Engineer: What surface does this nanobody cover on its target, a bacterial AraC family transcriptional regulator?

The target sequence is: MSAKLMLNERHSLSEISFVEIVVWRLPLPLSGSHHDFKYRLALIVNGRCVLRYDNEAGKGDHRHKGEEEIPYFFTTPQALLYDFWQNVDNWRP

The starting binder is: QVQLQESGGGLVQPGGSLRLSCAASGFDEFTPGLSWVRQAPGEGREWVSSIIIDGGSTYYADSVKGRFTIARDNVKNTLYLLMDSLKSDDTAVYYCARAMSKKYGYASWGQGTQVTVSS

The two are predicted to dock like this:
């Protein structure tokens, strides 16, 4: 059984901003994870990633606000997407 | 990838009822909110109803409250819109949509199903 791409989307929000949403389902959880997803959700503004939710770097589930890295309590992919879009809606320069 | 396909539209008389369906693959896992949105000829799209993941909370536009019911069947992976007491003003193409956010709208749309209410 191999990793399965579940979601791979890009959504333009303005002429200078977009989101990227990539979610994989893994055959085995990443080391130290209690779930079987690998993901990267990002808001890009003027070519810079200003918000990100990911678990790819061996640091577990976490999110970024600019340079700040904060633990994220993952429950479901639906809640992940909801939380990300709430942050995108609230983002200010 | 999430795919959305609406069905159940048709021609009914005022006061009649219809049930719209939206079949979607994978939307229960990756979709925080689902909506019905309609578009009458020559008009913009109008939000009708939404259901979100936080326990199945439901929301309705004032124009349809008390007449329409949104429901989700997680076993069949299907979203429904039960429409009662239909009026000519309800004539539109009805779309099922994955909600992104209140500010930025919708990630993807179905092809739509035509509902026509005429006397």
């Amino acid at each position: 059984m191999s990793a399965k791409l579940m979601l791979n989307e890009r959504h333009s929000l303005s002429e200078i901003s977009f989101v990227e949403i990539v979610v994989w389902r893994l055959p085995l959880p990443l080391s130290g994870s209690h779930h079987d997803f690998k993901y990267r959700l990002a808001l890009i503004v003027n070519g810079r990633c200003v918000l990100r939710y990911d678990n790819e770097a061996g640091k577990g589930d976490h999110r970024h606000k600019g340079e700040e890295e904060i633990p994220y309590f993952f429950t479901t992919p639906q809640a992940l997407l909801y939380d990300f879009w709430q942050n995108v809606d609230n983002w200010r320069p | 990838q999430v795919q959305l396909q609406e069905s159940g539209g048709g021609l009914v008389q005022p006061g009649g009822s219809l049930r719209l369906s939206c079949a979607a693959s994978g939307f229960d896992e990756f979709t925080p909110g689902l909506s019905w949105v309609r578009q009458a000829p020559g008009e913009g799209r109008e939000w009708v109803s939404s259901i979100i993941i936080d326990g199945g909370s439901t929301y309705y536009a004032d124009s349809v409250k008390g007449r329409f019911t949104i429901a989700r069947d997680n076993v069949k992976n299907t979203l429904y819109l039960l429409m009662d007491s239909l009026k000519s003003d309800d004539t539109a193409v009805y779309y099922c949509a994955r909600a992104m956010s209140k500010k930025y709208g919708y990630a993807s749309w179905g092809q739509g199903t035509q509902v026509t209410v005429s006397s």

Analyst: It covers a helix and neighbouring strands, where aromatic and aliphatic side chains lie among charged ones. All the structures and changes in binding here are predictions, not measurements. Numbering runs sequentially along each chain, without an antibody scheme, and each design is compared with its parent, the best design so far.

Engineer: Does P32Y, in the binder's CDR1, hurt or help binding?

Analyst: It is predicted to hurt. The proline rests against target L81 and Y82, while the tyrosine cannot be placed with confidence. Its ring may be too large for that spot.

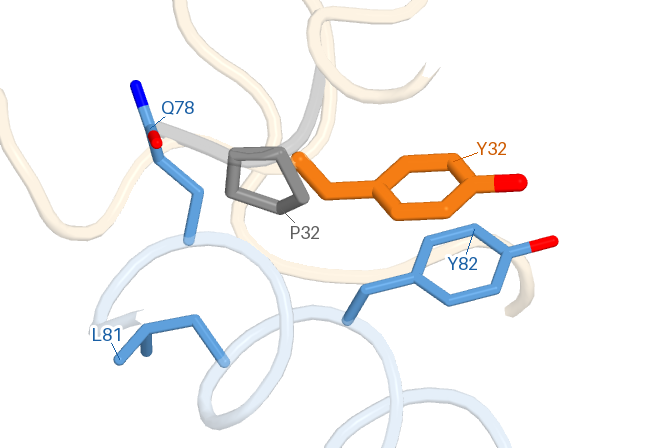
P32Y is laid onto the parent's pose, with the old side chain gray, the new one orange, and target Q78, L81 and Y82 blue. Only one of the repeated predictions is pictured each time, with dashes for its possible hydrogen bonds; the text counts only contacts that most of the models share.

Engineer: Is K103H, in CDR3, bad news for binding?

Analyst: Yes, predicted binding weakens. The lysine lies against target D89, though close to the like charge of target R92. Histidine has no reliable placement, so the contacts leave the cause open.

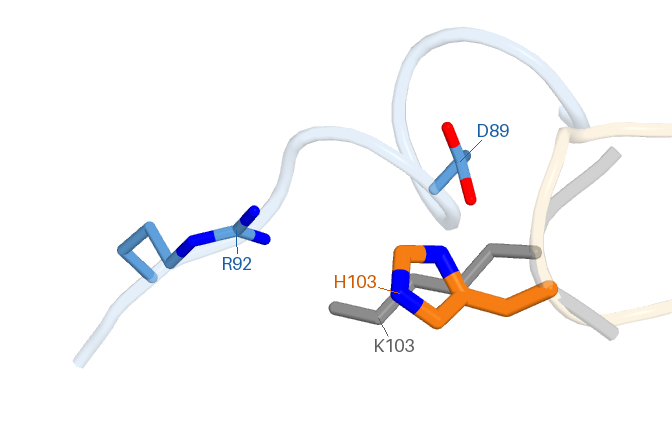
K103H is shown with target D89 and R92.

Engineer: True or false: D54S+M100L, in CDR2 and CDR3, changes binding very little.

Analyst: False; modelled binding improves, and this becomes the parent. Binder D54 has no stable contact, whereas serine sits against target A79. Leucine keeps methionine's contacts with target H11 and W85. Elsewhere, binder I52 meets target Y82, and target D89 gains a backbone hydrogen bond with binder K103 and packing from binder Y104. Since the mutations come together, neither can take the credit alone.

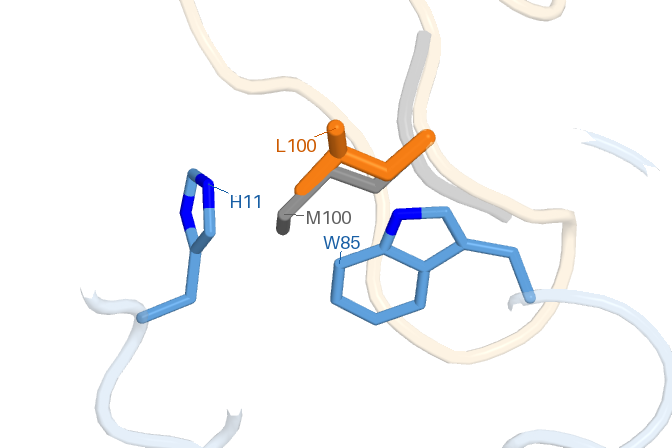
M100L is shown with target H11 and W85.

Engineer: Does the F27T design, changed in CDR1, gain or lose affinity?

Analyst: It gains predicted affinity, and the mutation is carried forward. Phenylalanine makes no lasting target contact, and threonine only grazes target M6. So light a touch explains little; the smaller, polar residue may suit the loop better.

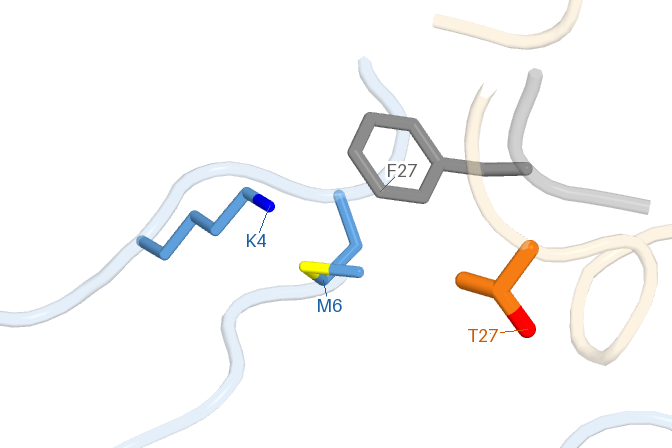
F27T appears beside target K4 and M6.

Engineer: Say whether L100R hurts or helps.

Analyst: Neither, by prediction, so leucine stays. Arginine also lies against target H11 and W85, plausibly using its hydrocarbon stem. Binder R98 loses its salt bridge to target E9, and binder S54 loses a contact it has in this parent with target Q78, yet there is no clear net cost.

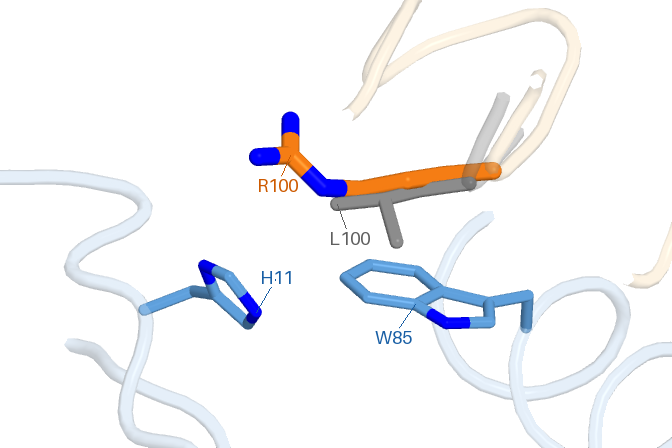
L100R is drawn with target H11 and W85.

Engineer: Is I53W, in CDR2, bad news?

Analyst: Yes, binding is expected to weaken. Isoleucine contacts target Q78; tryptophan reaches target A79 too, but binder S54 loses its contact with Q78. The large ring may crowd its neighbour.

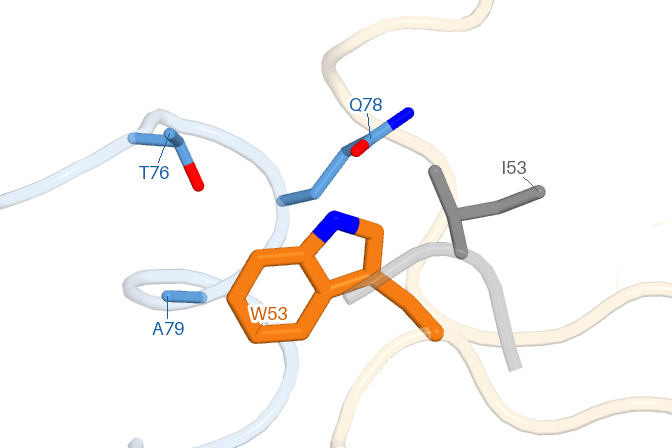
I53W is shown with target T76, Q78 and A79.

Engineer: True or false: E29N, in CDR1, makes little difference.

Analyst: False; predicted binding improves greatly, making this the parent. Glutamate forms a salt bridge with target R25, touches target P77 and shares a backbone hydrogen bond with target Q78. Asparagine retains only a backbone hydrogen bond to Q78. These contacts don't explain the gain, although an exposed salt bridge can be worth little once its charges give up water.

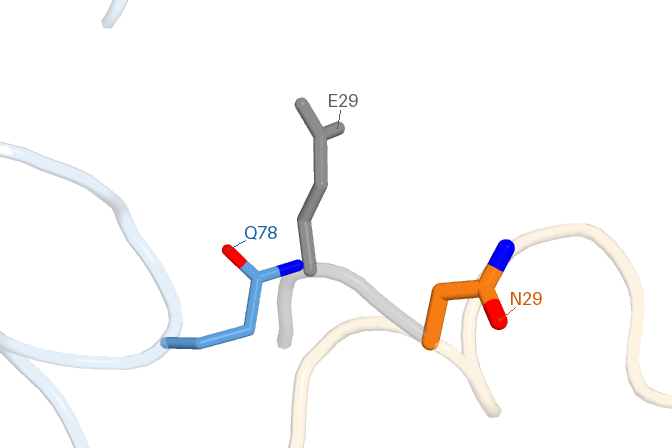
E29N is shown near target Q78, with the old binder laid onto the new pose.

Engineer: Does P32I gain or lose affinity against this parent?

Analyst: It loses a great deal in the prediction. Proline here sits against target L81, Y82 and W85, and so does isoleucine. With the partners unchanged, the loss may reflect proline's compact shape or the way its ring restrains the backbone.

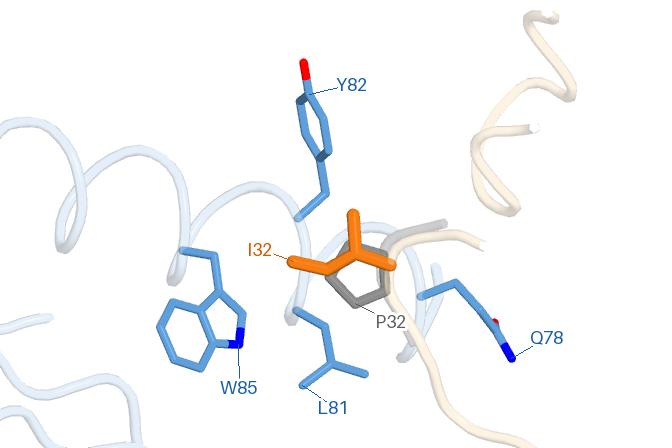
P32I appears with target Q78, L81, Y82 and W85.

Engineer: Does S54I help or hurt?

Analyst: It hurts computed binding badly. Serine contacts target A79, and isoleucine extends to target Q78 as well. A branched, nonpolar group may fit poorly beside that polar glutamine, even though it touches more of the helix.

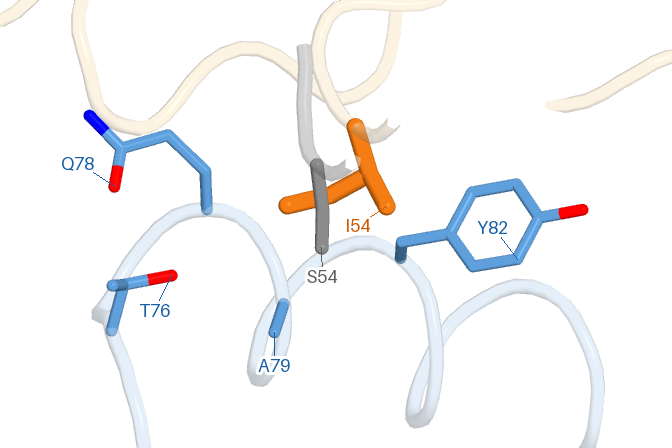
S54I is drawn with target T76, Q78, A79 and Y82.

Engineer: Is R98L, in CDR3, bad news for binding?

Analyst: Yes, the predicted loss is large. Arginine forms a salt bridge with target E9, which leucine cannot make, and leucine's placement is uncertain. The charge pair probably matters, but L100R loses it without a clear penalty, so arginine may also support the loop in other ways.

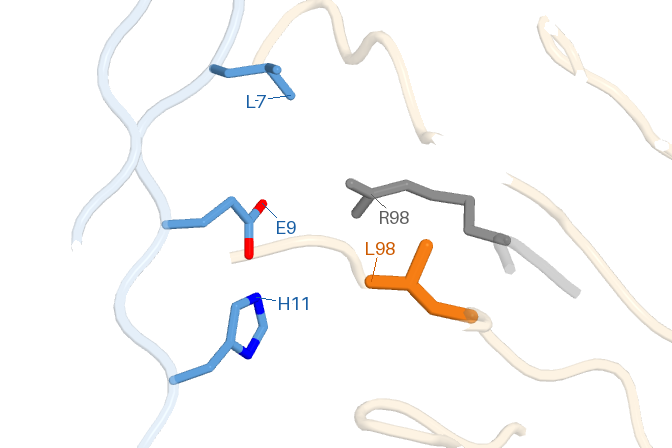
R98L is shown with target L7, E9 and H11.

Engineer: True or false: T31I+K102R, in CDR1 and CDR3, leaves binding much the same.

Analyst: False; modelled binding deteriorates. Threonine brushes target Q78 and L81, and isoleucine only L81. Arginine keeps lysine's backbone hydrogen bond to target D89. Binder F30 gains contact with target L81, while binder Y104 loses its contact with target D89. The cost cannot be assigned to either mutation alone.

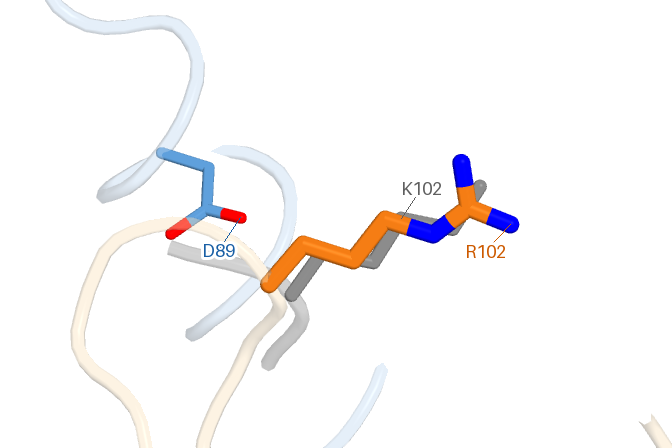
K102R appears beside target D89.

Engineer: Explain whether S54F gains or loses affinity.

Analyst: Predicted affinity falls sharply. Where serine touches target A79, phenylalanine adds target Q78 and Y82. However, binder P32 loses its contact with that same Y82, and binder Y104 comes away from target D89. The ring seems to win its contacts by disturbing existing ones.

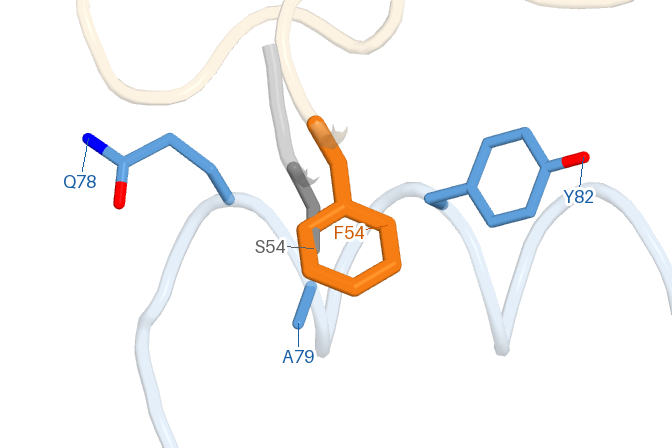
S54F is drawn with target Q78, A79 and Y82.

Engineer: Say whether P32L hurts or helps.

Analyst: It is predicted to hurt severely. Leucine keeps proline's contacts with target L81, Y82 and W85, but binder I52, I53 and S54 lose theirs with target Y82, Q78 and A79, respectively. As with tyrosine and isoleucine, a larger residue lacking proline's backbone restraint may change how the loops sit on the helix.

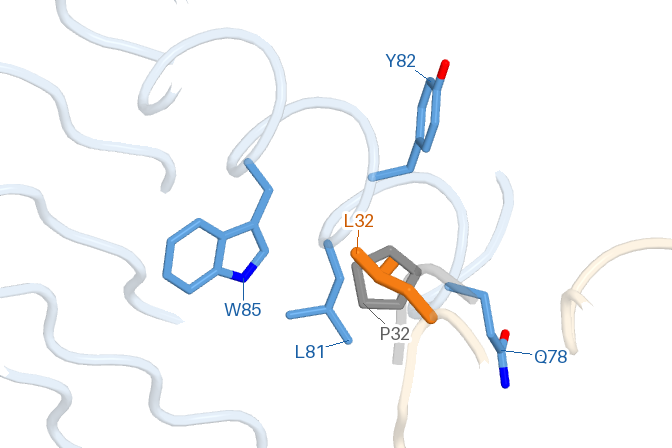
P32L is shown with target Q78, L81, Y82 and W85.

Engineer: Is L100V bad news?

Analyst: No, the prediction is neither good nor bad, and the parent keeps leucine. In this parent, leucine rests against target W85, and valine does likewise. A shorter aliphatic side chain appears sufficient.

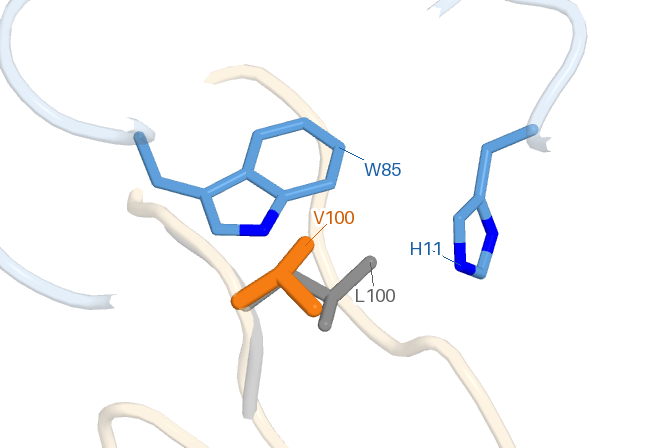
L100V appears with target H11 and W85.

Engineer: True or false: I53L changes binding very little.

Analyst: True, as modelled, so isoleucine stays. Both side chains contact target Q78. They share size and hydrophobic character, and the position of the branch seems unimportant here.

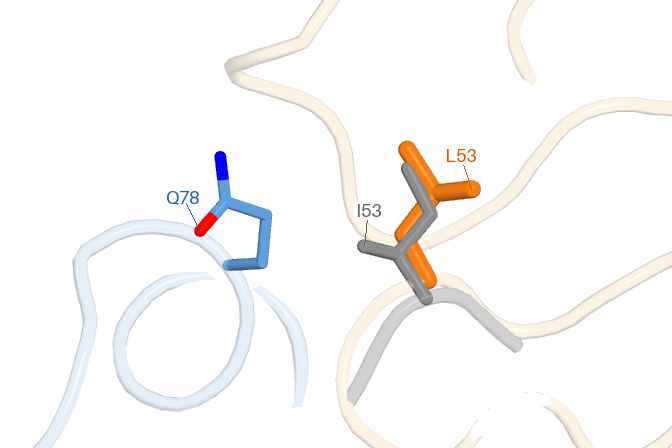
I53L is drawn beside target Q78.

Engineer: Does L100F gain or lose affinity?

Analyst: It loses heavily in computed affinity. Phenylalanine contacts target W85 as leucine does, but CDR1's contacts shift. Binder N29 trades its backbone hydrogen bond to target Q78 for a bond to the backbone of target M6. Binder F30 leaves target V23 and F37 and picks up target L81. Since the long but flexible arginine is tolerated at this position, the trouble may be the ring's rigid bulk.

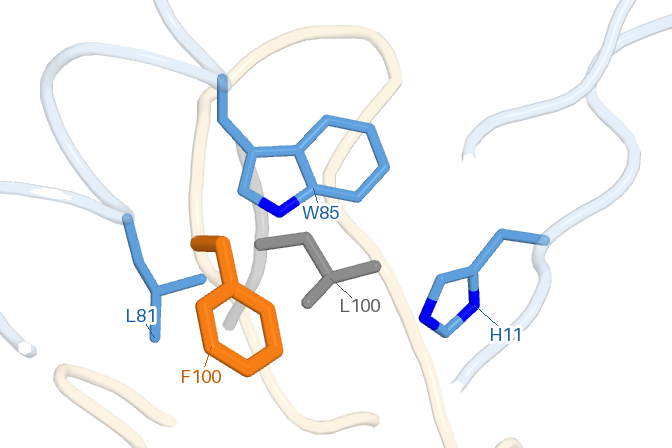
L100F is shown with target H11, L81 and W85.

Engineer: Which design is best overall?

Analyst: The one carrying F27T+E29N+D54S+M100L. It is predicted to bind far better than the start, with moderate confidence in its modelled interface.

Its sequence is: QVQLQESGGGLVQPGGSLRLSCAASGTDNFTPGLSWVRQAPGEGREWVSSIIISGGSTYYADSVKGRFTIARDNVKNTLYLLMDSLKSDDTAVYYCARALSKKYGYASWGQGTQVTVSS

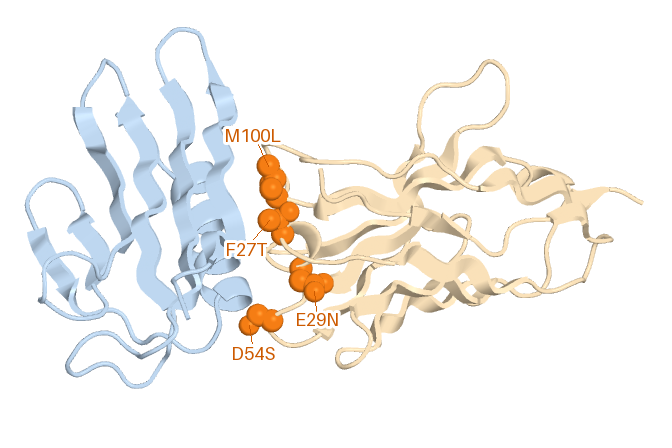
The final complex has the target in pale blue, the binder in pale orange, and the side chains that differ from the start as orange spheres.

Engineer: What does this target want from a binder?

Analyst: The predictions favor a hydrophobic core with polar contacts around it. In CDR1, binder F30 lies among target M6, L7, V23, F37 and P77, though no mutation tests it. Binder P32 covers target L81, Y82 and W85, and is preferred to every replacement tried. Nearby, threonine is favored over phenylalanine at binder position 27, and asparagine strongly over glutamate at 29.

In CDR2, binder I52 meets target Y82, position 53 accepts isoleucine or leucine against target Q78, and a small serine at 54 suits target A79.

In CDR3, the predictions favor keeping binder R98 opposite target E9. Position 100 takes leucine, valine or even arginine against target W85. Binder S101, K102 and K103 hydrogen-bond to target D89, while binder Y104 spreads across target L13, W85, V88 and D89.

On the binder, they argue against replacing P32, against leucine at 98 or histidine at 103, and against bulky side chains at 54 or aromatic rings at 53 and 100. At 53 and 54, larger residues touch more of the target yet lower predicted affinity, so the favored side chains are those that fit alongside their neighbours.